# Side-chain replacements in a minibinder against an Anaerotignum helix-turn-helix protein

The target was a helix-turn-helix domain-containing protein from Anaerotignum.

Target sequence: MQALNQRLIELRKDKKLTQAEFASKLNLSRSAVSNYEYGKTDVPDRTVKDICRVFNVNEEWLRTGVGDMYRPPMEKGNELVELVADLVQTDDDFSKQFIIEYLKLSEDEKEVIKKIMRNVKDYL

Starting binder sequence: DNPEDDEEMLLVVLFAAIASLILAIRKYRRLRRAGREEDREEIAKIARQIRFFRSVIRRLKKALQ

Backbone model:
């Protein structure tokens, strides 16, 4: 917990934020952030998770010091794998069959479908 | 893996999920309107599917940003 306090200071300074600015982004008071940084109060688990979500921080690093301060940006390939895995586990057959039929198309046929999808995605 | 192919596949998955959501909503509304006791379990299942596909669609839209 004391080491977490120091890493919290390190994070805030790396972002070039004052305590007040840092608190504002987390919907906390400046005094709450000051108390966390000086070790006067423990940082609640909820607050740790909020910090990680708001600033894209590696939770293992914040809690233990292991790893990089920041998580890498979510790569589209990694998100695709996770989403496909979730879809495979659902009871819905339509989405799976739709994807299968798309994969069976020729490259020319796929390109027509992709063009339509790109042109309409912003209306969704 | 090819990043351009990954983006295109994300779009395909997005449209599949949207179509599944629309079909689920249509079926949910039809069964609720009918009001039959035998449909209670199916209605609950479809409600879970609707929540799932809404979550998937939000994740897909974020990934395509």
């Amino acid at each position: 917990m004391q080491a977490l306090n120091q890493r919290l200071i390190e994070l805030r300074k790396d972002k070039k934020l004052t305590q007040a600015e840092f608190a504002s982004k987390l919907n906390l008071s400046r005094s709450a952030v000051s108390n966390y940084e000086y070790g006067k109060t423990d940082v609640p688990d909820r607050t740790v998770k909020d910090i990680c979500r708001v600033f894209n921080v590696n939770e293992e690093w914040l809690r233990t010091g292991v790893g990089d301060m920041y998580r890498p940006p979510m790569e589209k390939g990694n998100e695709l794998v996770e989403l496909v895995a979730d879809l495979v586990q659902t009871d819905d057959d339509f989405s799976k069959q739709f994807i299968i039929e798309y994969l069976k198309l020729s490259e020319d046929e796929k390109e027509v479908i992709k063009k339509i999808m790109r042109n309409v995605k912003d209306y969704l | 893996d090819n990043p351009e192919d990954d983006e295109e596949m994300l779009l395909v998955v997005l449209f599949a999920a949207i179509a599944s959501l629309i079909l689920a909503i249509r079926k949910y509304r039809r069964l609720r309107r009918a009001g039959r006791e035998e449909d209670r379990e199916e209605i609950a299942k479809i409600a879970r599917q609707i929540r799932f596909f809404r979550s998937v669609i939000r994740r897909l839209k974020k990934a395509l940003q």

Every structure and effect described here came from a computational prediction of the interface, and none was measured.

## M9->I

Versus the starting design, M9->I was predicted to bind worse and was dropped. M9, on the binder's first helix, had lain against target L80, Y102 and L103. The variant could not be placed reliably, so its contacts were unknown. A shorter, beta-branched isoleucine may have been unable to follow methionine into that hydrophobic patch.

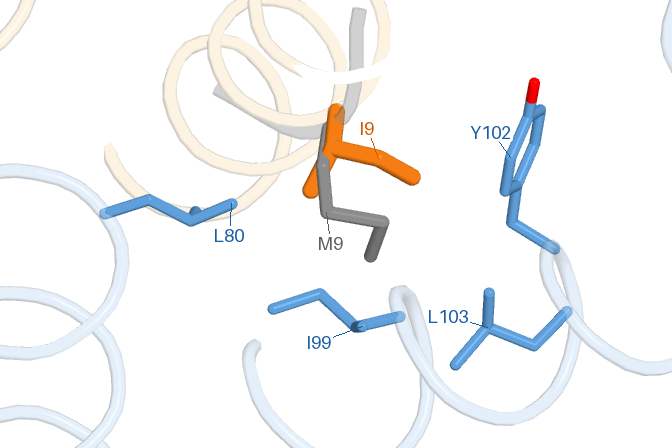
M9->I beside target L80, I99, Y102 and L103, with the old side chain gray, the new one orange and target residues blue. Only one of the repeated predictions is pictured each time, with dashes for its possible hydrogen bonds; only those that persist from model to model count as bonds in the text.

## D6->I

When D6->I was introduced into the starting design, predicted binding improved, and this variant became the incumbent. Both side chains rested on target K76 and G77, while binder K61 stopped packing against target L124. The aspartate had formed no salt bridge with K76, so a nonpolar group probably made a better cover for the lysine's aliphatic stem and the adjoining glycine.

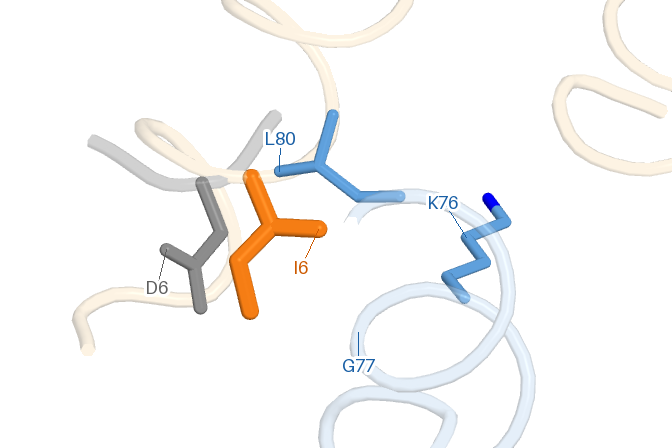
D6->I with target K76, G77 and L80.

## S20->M

The calculation for S20->M gave far weaker binding, and the incumbent stood. S20, on the first helix, had hydrogen-bonded to target D92 and the backbone of S95. No trustworthy arrangement emerged for the variant. Methionine lacks the hydroxyl for those bonds and was probably also too large for so close a polar contact.

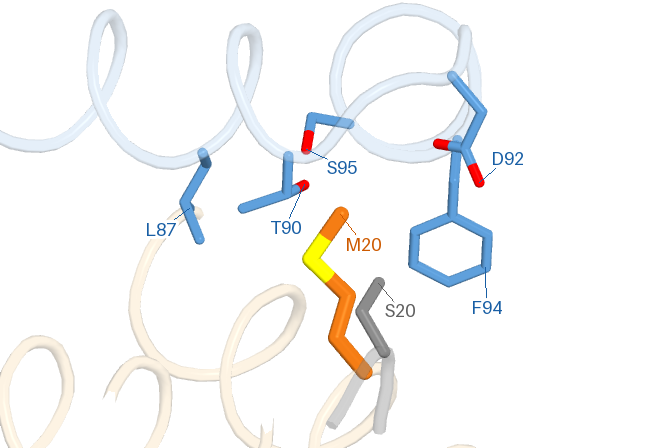
S20->M with target L87, T90, D92, F94 and S95.

## I6->M

Against the incumbent, I6->M bound worse in the model, so isoleucine stayed. Methionine kept the contacts with target K76 and G77 and reached L80 as well, and binder K61 again packed against target L124. These gains did not explain the result, although ordering a more flexible side chain may have carried a cost.

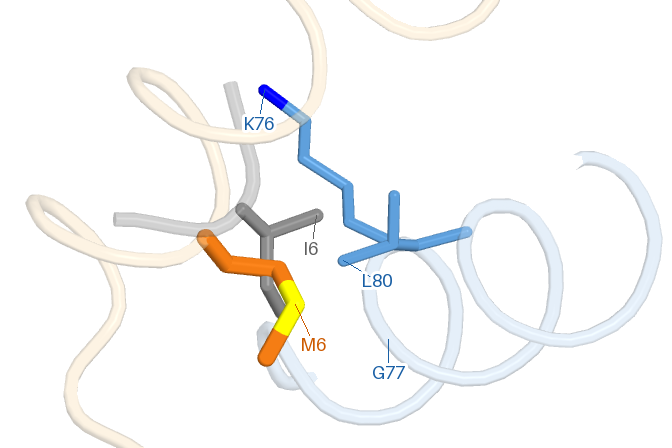
I6->M with target K76, G77 and L80.

## A16->T + Q49->H

With A16->T + Q49->H introduced, predicted binding declined, and neither replacement was kept. Binder A16 had fitted against target S95, F98 and I99, and threonine lost I99. On the second helix, Q49 had hydrogen-bonded to the backbone of target D91, whereas histidine only grazed T90 and D91.

Binder F15 gained target F98 but lost V120 and L124, and binder V12 lost target M117. Crowding at position 16 or the missing hydrogen bond could have been responsible, but the pair did not separate the two.

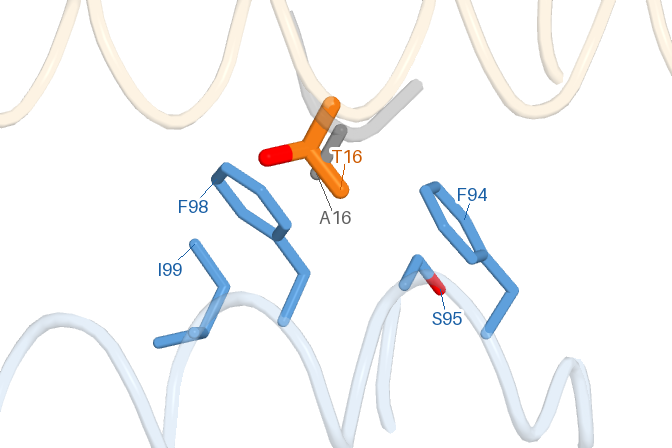
A16->T with target F94, S95, F98 and I99.

## E4->N

Computed binding for E4->N was essentially unaltered, and E4 was retained. Neither side chain, near the start of the first helix, held a lasting contact with the target, which suggested that the charge mattered little there. Binder I6 picked up target P72 without apparent benefit.

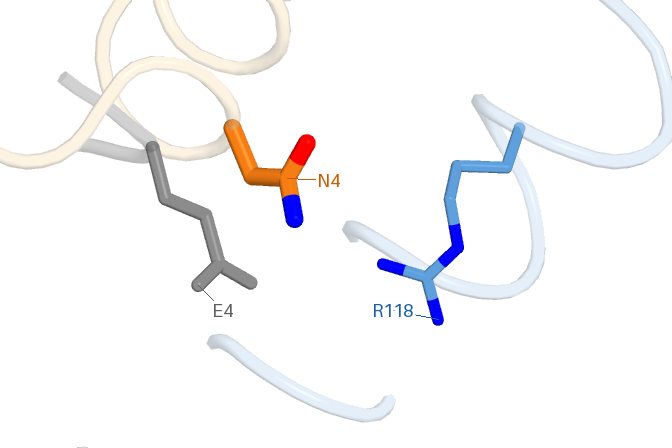
E4->N with target R118.

## D1->S

Compared with the incumbent, D1->S was predicted to bind better and was carried forward. Neither residue at the binder's N-terminus engaged the target steadily. Further along, binder F15 gained packing against target F98, but the contacts did not show how the replacement caused this or why it helped.

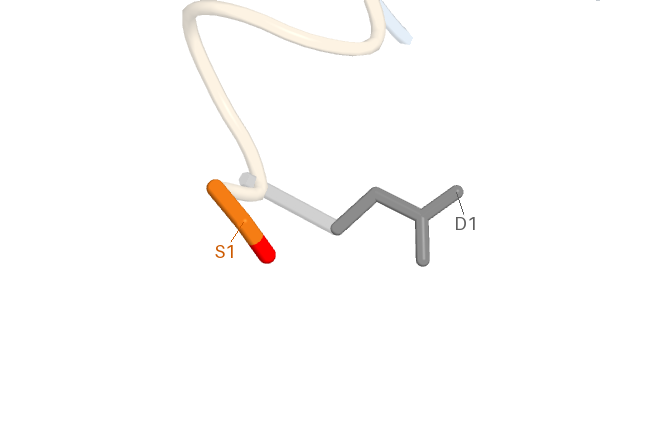
D1->S, with the old binder laid onto the new pose and no target residue near enough to draw.

## A19->F

When A19->F entered the incumbent, modelled binding improved, and the replacement was kept. Alanine at this first-helix position had reached only target F94, while phenylalanine lay against both F94 and F98. The ring plausibly covered aromatic surface that a methyl group had left open.

Elsewhere, binder E8 gained packing and a hydrogen bond with target Y102, and binder V12 met target I99. The salt bridges from binder E7 to target K121 and from binder E8 to target R118 were lost.

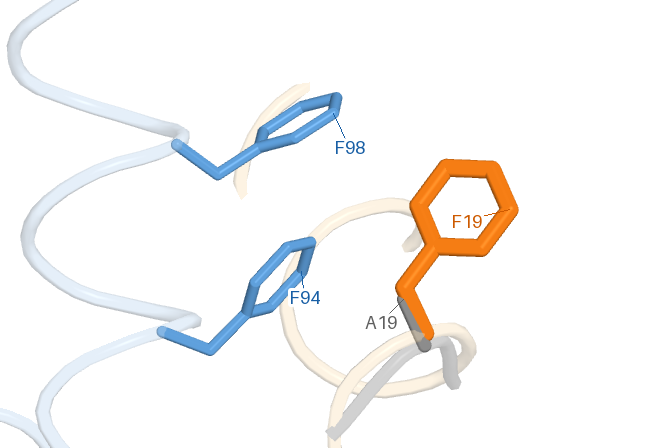
A19->F with target F94 and F98.

## R59->A

For R59->A, the prediction was far weaker binding, so arginine stayed. From the second helix, R59 had formed salt bridges with target E79, E82 and D86 while leaning on L83. Alanine offered that acidic patch no charge and scarcely reached L83. New contacts from binder E7 to target R118 and from binder F15 to target K121 evidently did not compensate.

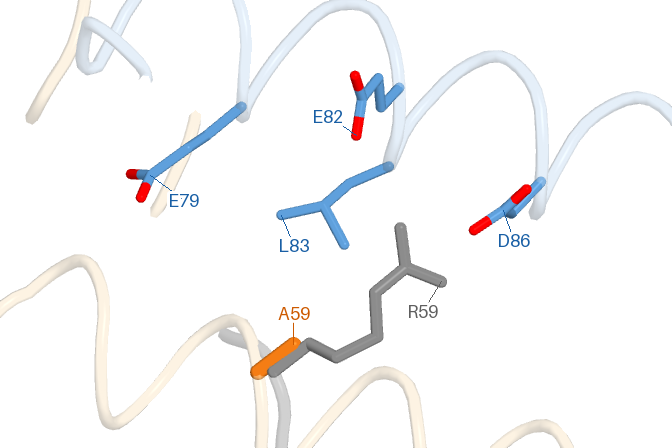
R59->A with target E79, E82, L83 and D86.

## I6->S + V13->L

Versus the incumbent, I6->S + V13->L was expected to bind about equally well, and the pair was not adopted. Serine gave up the packing on target K76 and G77 and only brushed L80. Binder V13 had been at the edge of contact with target L80, V84, L87 and I99, and the longer leucine settled against L87 and I99.

Binder E7 also gained a salt bridge to target R118, and binder M9 lost target L103. A gain at position 13 may have offset a loss at position 6, but neither replacement was tried alone.

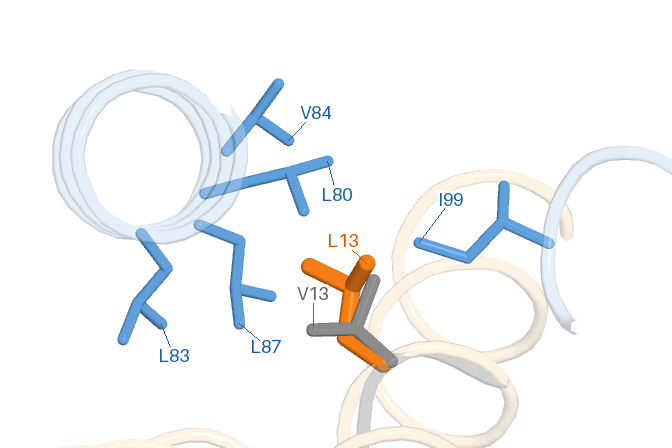
V13->L with target L80, L83, V84, L87 and I99, the old binder laid onto the new pose.

## F15->V

Once F15->V was introduced, predicted binding declined, and the variant was set aside. Binder F15 had spanned target F98, M117, V120 and L124. Valine held only F98 and M117, apparently being too short to cross this hydrophobic surface.

Binder E8 also lost target Y102, and binder V12 lost target I99. Salt bridges formed from binder D5, E7 and E8 to target K114, K121 and R118, respectively, but did not make up the difference.

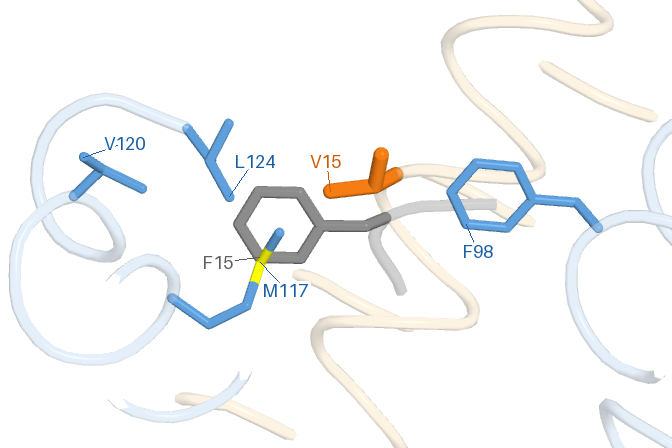
F15->V with target F98, M117, V120 and L124.

## F19->W

The computed result for F19->W was weaker binding, and phenylalanine remained. Tryptophan kept target F94 but lost F98, suggesting that the larger ring could not sit as the phenyl ring had. Binder M9 meanwhile gained target Y102, and binder K61 lost its packing on target L124.

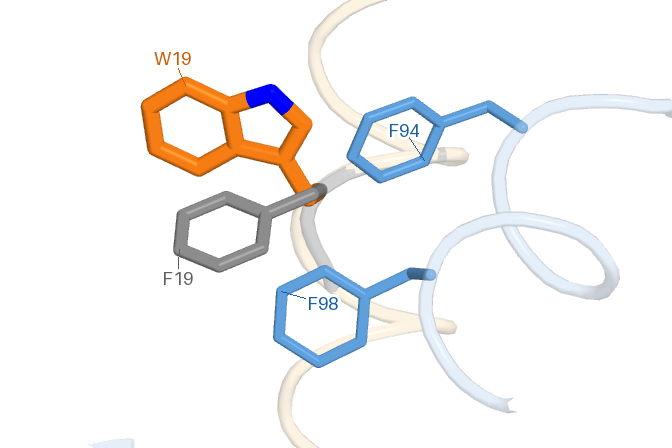
F19->W with target F94 and F98.

## D5->K + L60->A

Relative to the incumbent, D5->K + L60->A was predicted to bind better, and both replacements were carried forward. Binder D5 had lacked a steady partner, whereas lysine formed a salt bridge with target E107. On the second helix, L60 had rested on target L83, which alanine hardly reached.

Binder V13 now packed against target L83 and L87, and binder F15 against target K121, while binder E8 lost its salt bridge to target K114. The new charge pair may have helped, or the smaller residue may have let the first helix settle closer. Neither replacement could be credited alone.

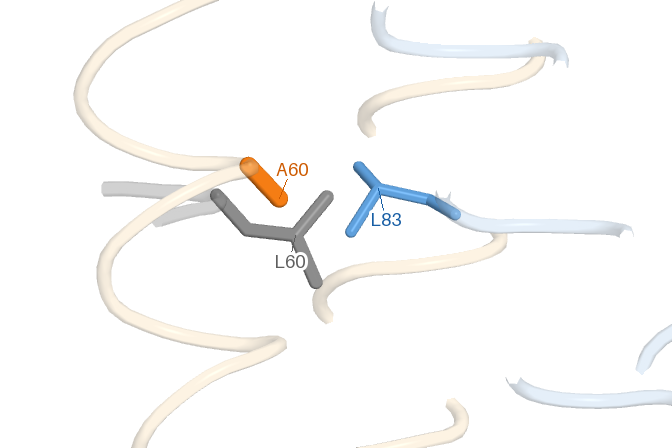
L60->A with target L83.

## F19->Q

When F19->Q was made in the incumbent, modelled binding declined, so F19 stayed. Glutamine touched target F94 but not F98, and binder F15 lost target K121. Alanine, tryptophan and glutamine had all missed F98 and all fared worse than phenylalanine, which pointed to the value of engaging both target rings.

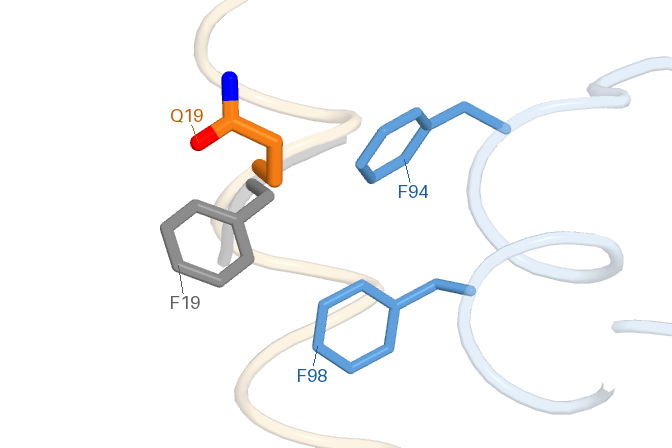
F19->Q with target F94 and F98.

## L14->M

The calculation for L14->M showed binding about unchanged, and leucine was retained. Either side chain only skimmed target K121, and no other contacts changed. This first-helix position seemed too peripheral for an exchange of similar hydrophobic residues to matter.

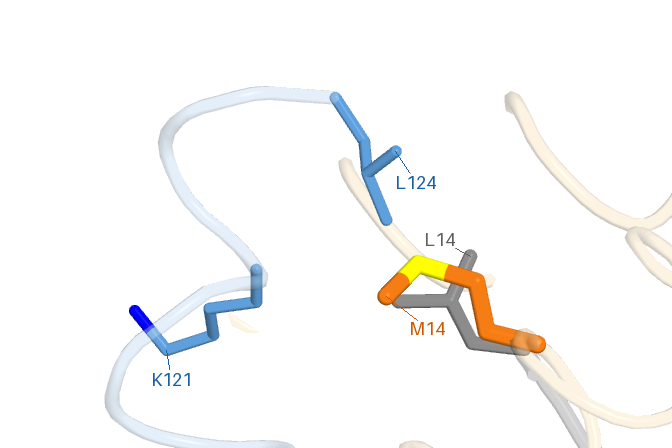
L14->M with target K121 and L124.

## K61->W

Against the incumbent, K61->W bound about equally well in the model and was not kept. Near the end of the second helix, K61 had hydrogen-bonded to the backbone of target L124, and tryptophan instead lay against K121 and L124. Binder I6 gained target L80 and binder L14 gained target K121, but binder F15 lost target L124. The gains and losses appeared to cancel.

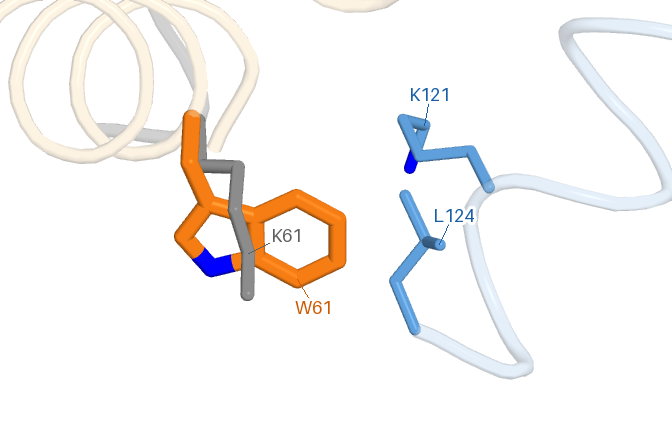
K61->W with target K121 and L124.

## R59->V

With R59->V in place, predicted binding declined, and arginine was retained. In this incumbent, binder R59 had paired with target E79 and D86 and packed against L83. Valine preserved the packing but lost the salt bridges, while binder E8 regained its bridge to target K114.

This suggested that the charge mattered in its own right. Keeping L83 might explain why the penalty was milder than with alanine, although those variants were made in different incumbents.

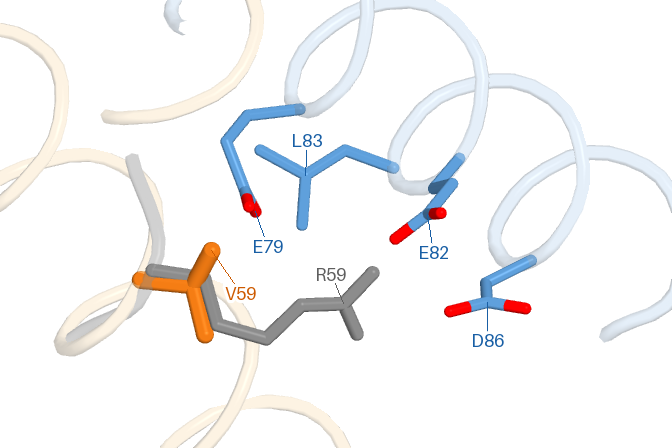
R59->V with target E79, E82, L83 and D86.

## The final design: D1->S + D5->K + D6->I + A19->F + L60->A

The best design overall was the incumbent established by D5->K + L60->A. It was predicted to bind far better than the start, and its interface was modelled with confidence.

Final binder sequence: SNPEKIEEMLLVVLFAAIFSLILAIRKYRRLRRAGREEDREEIAKIARQIRFFRSVIRRAKKALQ

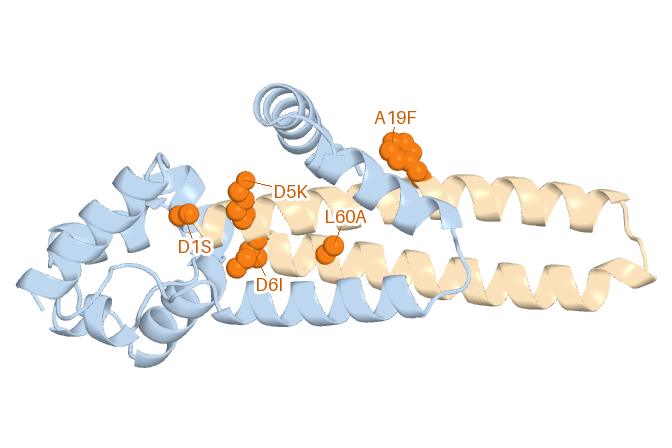
The whole final complex, with the target pale blue, the binder pale orange and side chains that differ from the start as orange spheres.

## What this target wanted from a binder

The predictions favored a largely hydrophobic first helix with closely fitted side chains. Binder M9 suited target L80 and L103, binder F15 spanned target F98, M117, V120 and L124, and binder F19 engaged both target F94 and F98. Over target K76 and G77, isoleucine at position 6 did better than aspartate or methionine.

They also favored specific polar contacts around that surface: the small hydroxyl side chain of binder S20 at target D92 and S95, and the long, positive side chain of binder R59 at target E79 and D86. The largest predicted losses came at these positions. Binder K5 and A60 were supported only as a pair, and S1 helped for no clear structural reason. Binder positions 4, 14 and 61 tolerated the replacements tried.

The predictions argued against shorter, branched residues at binder positions 9 and 15, methionine at 20, tryptophan or glutamine in place of F19, loss of the charge at 59, and the combination A16->T + Q49->H. Added bulk or extra contacts alone did not ensure better predicted binding, which seemed to depend on how well each side chain's shape and charge matched the patch it faced.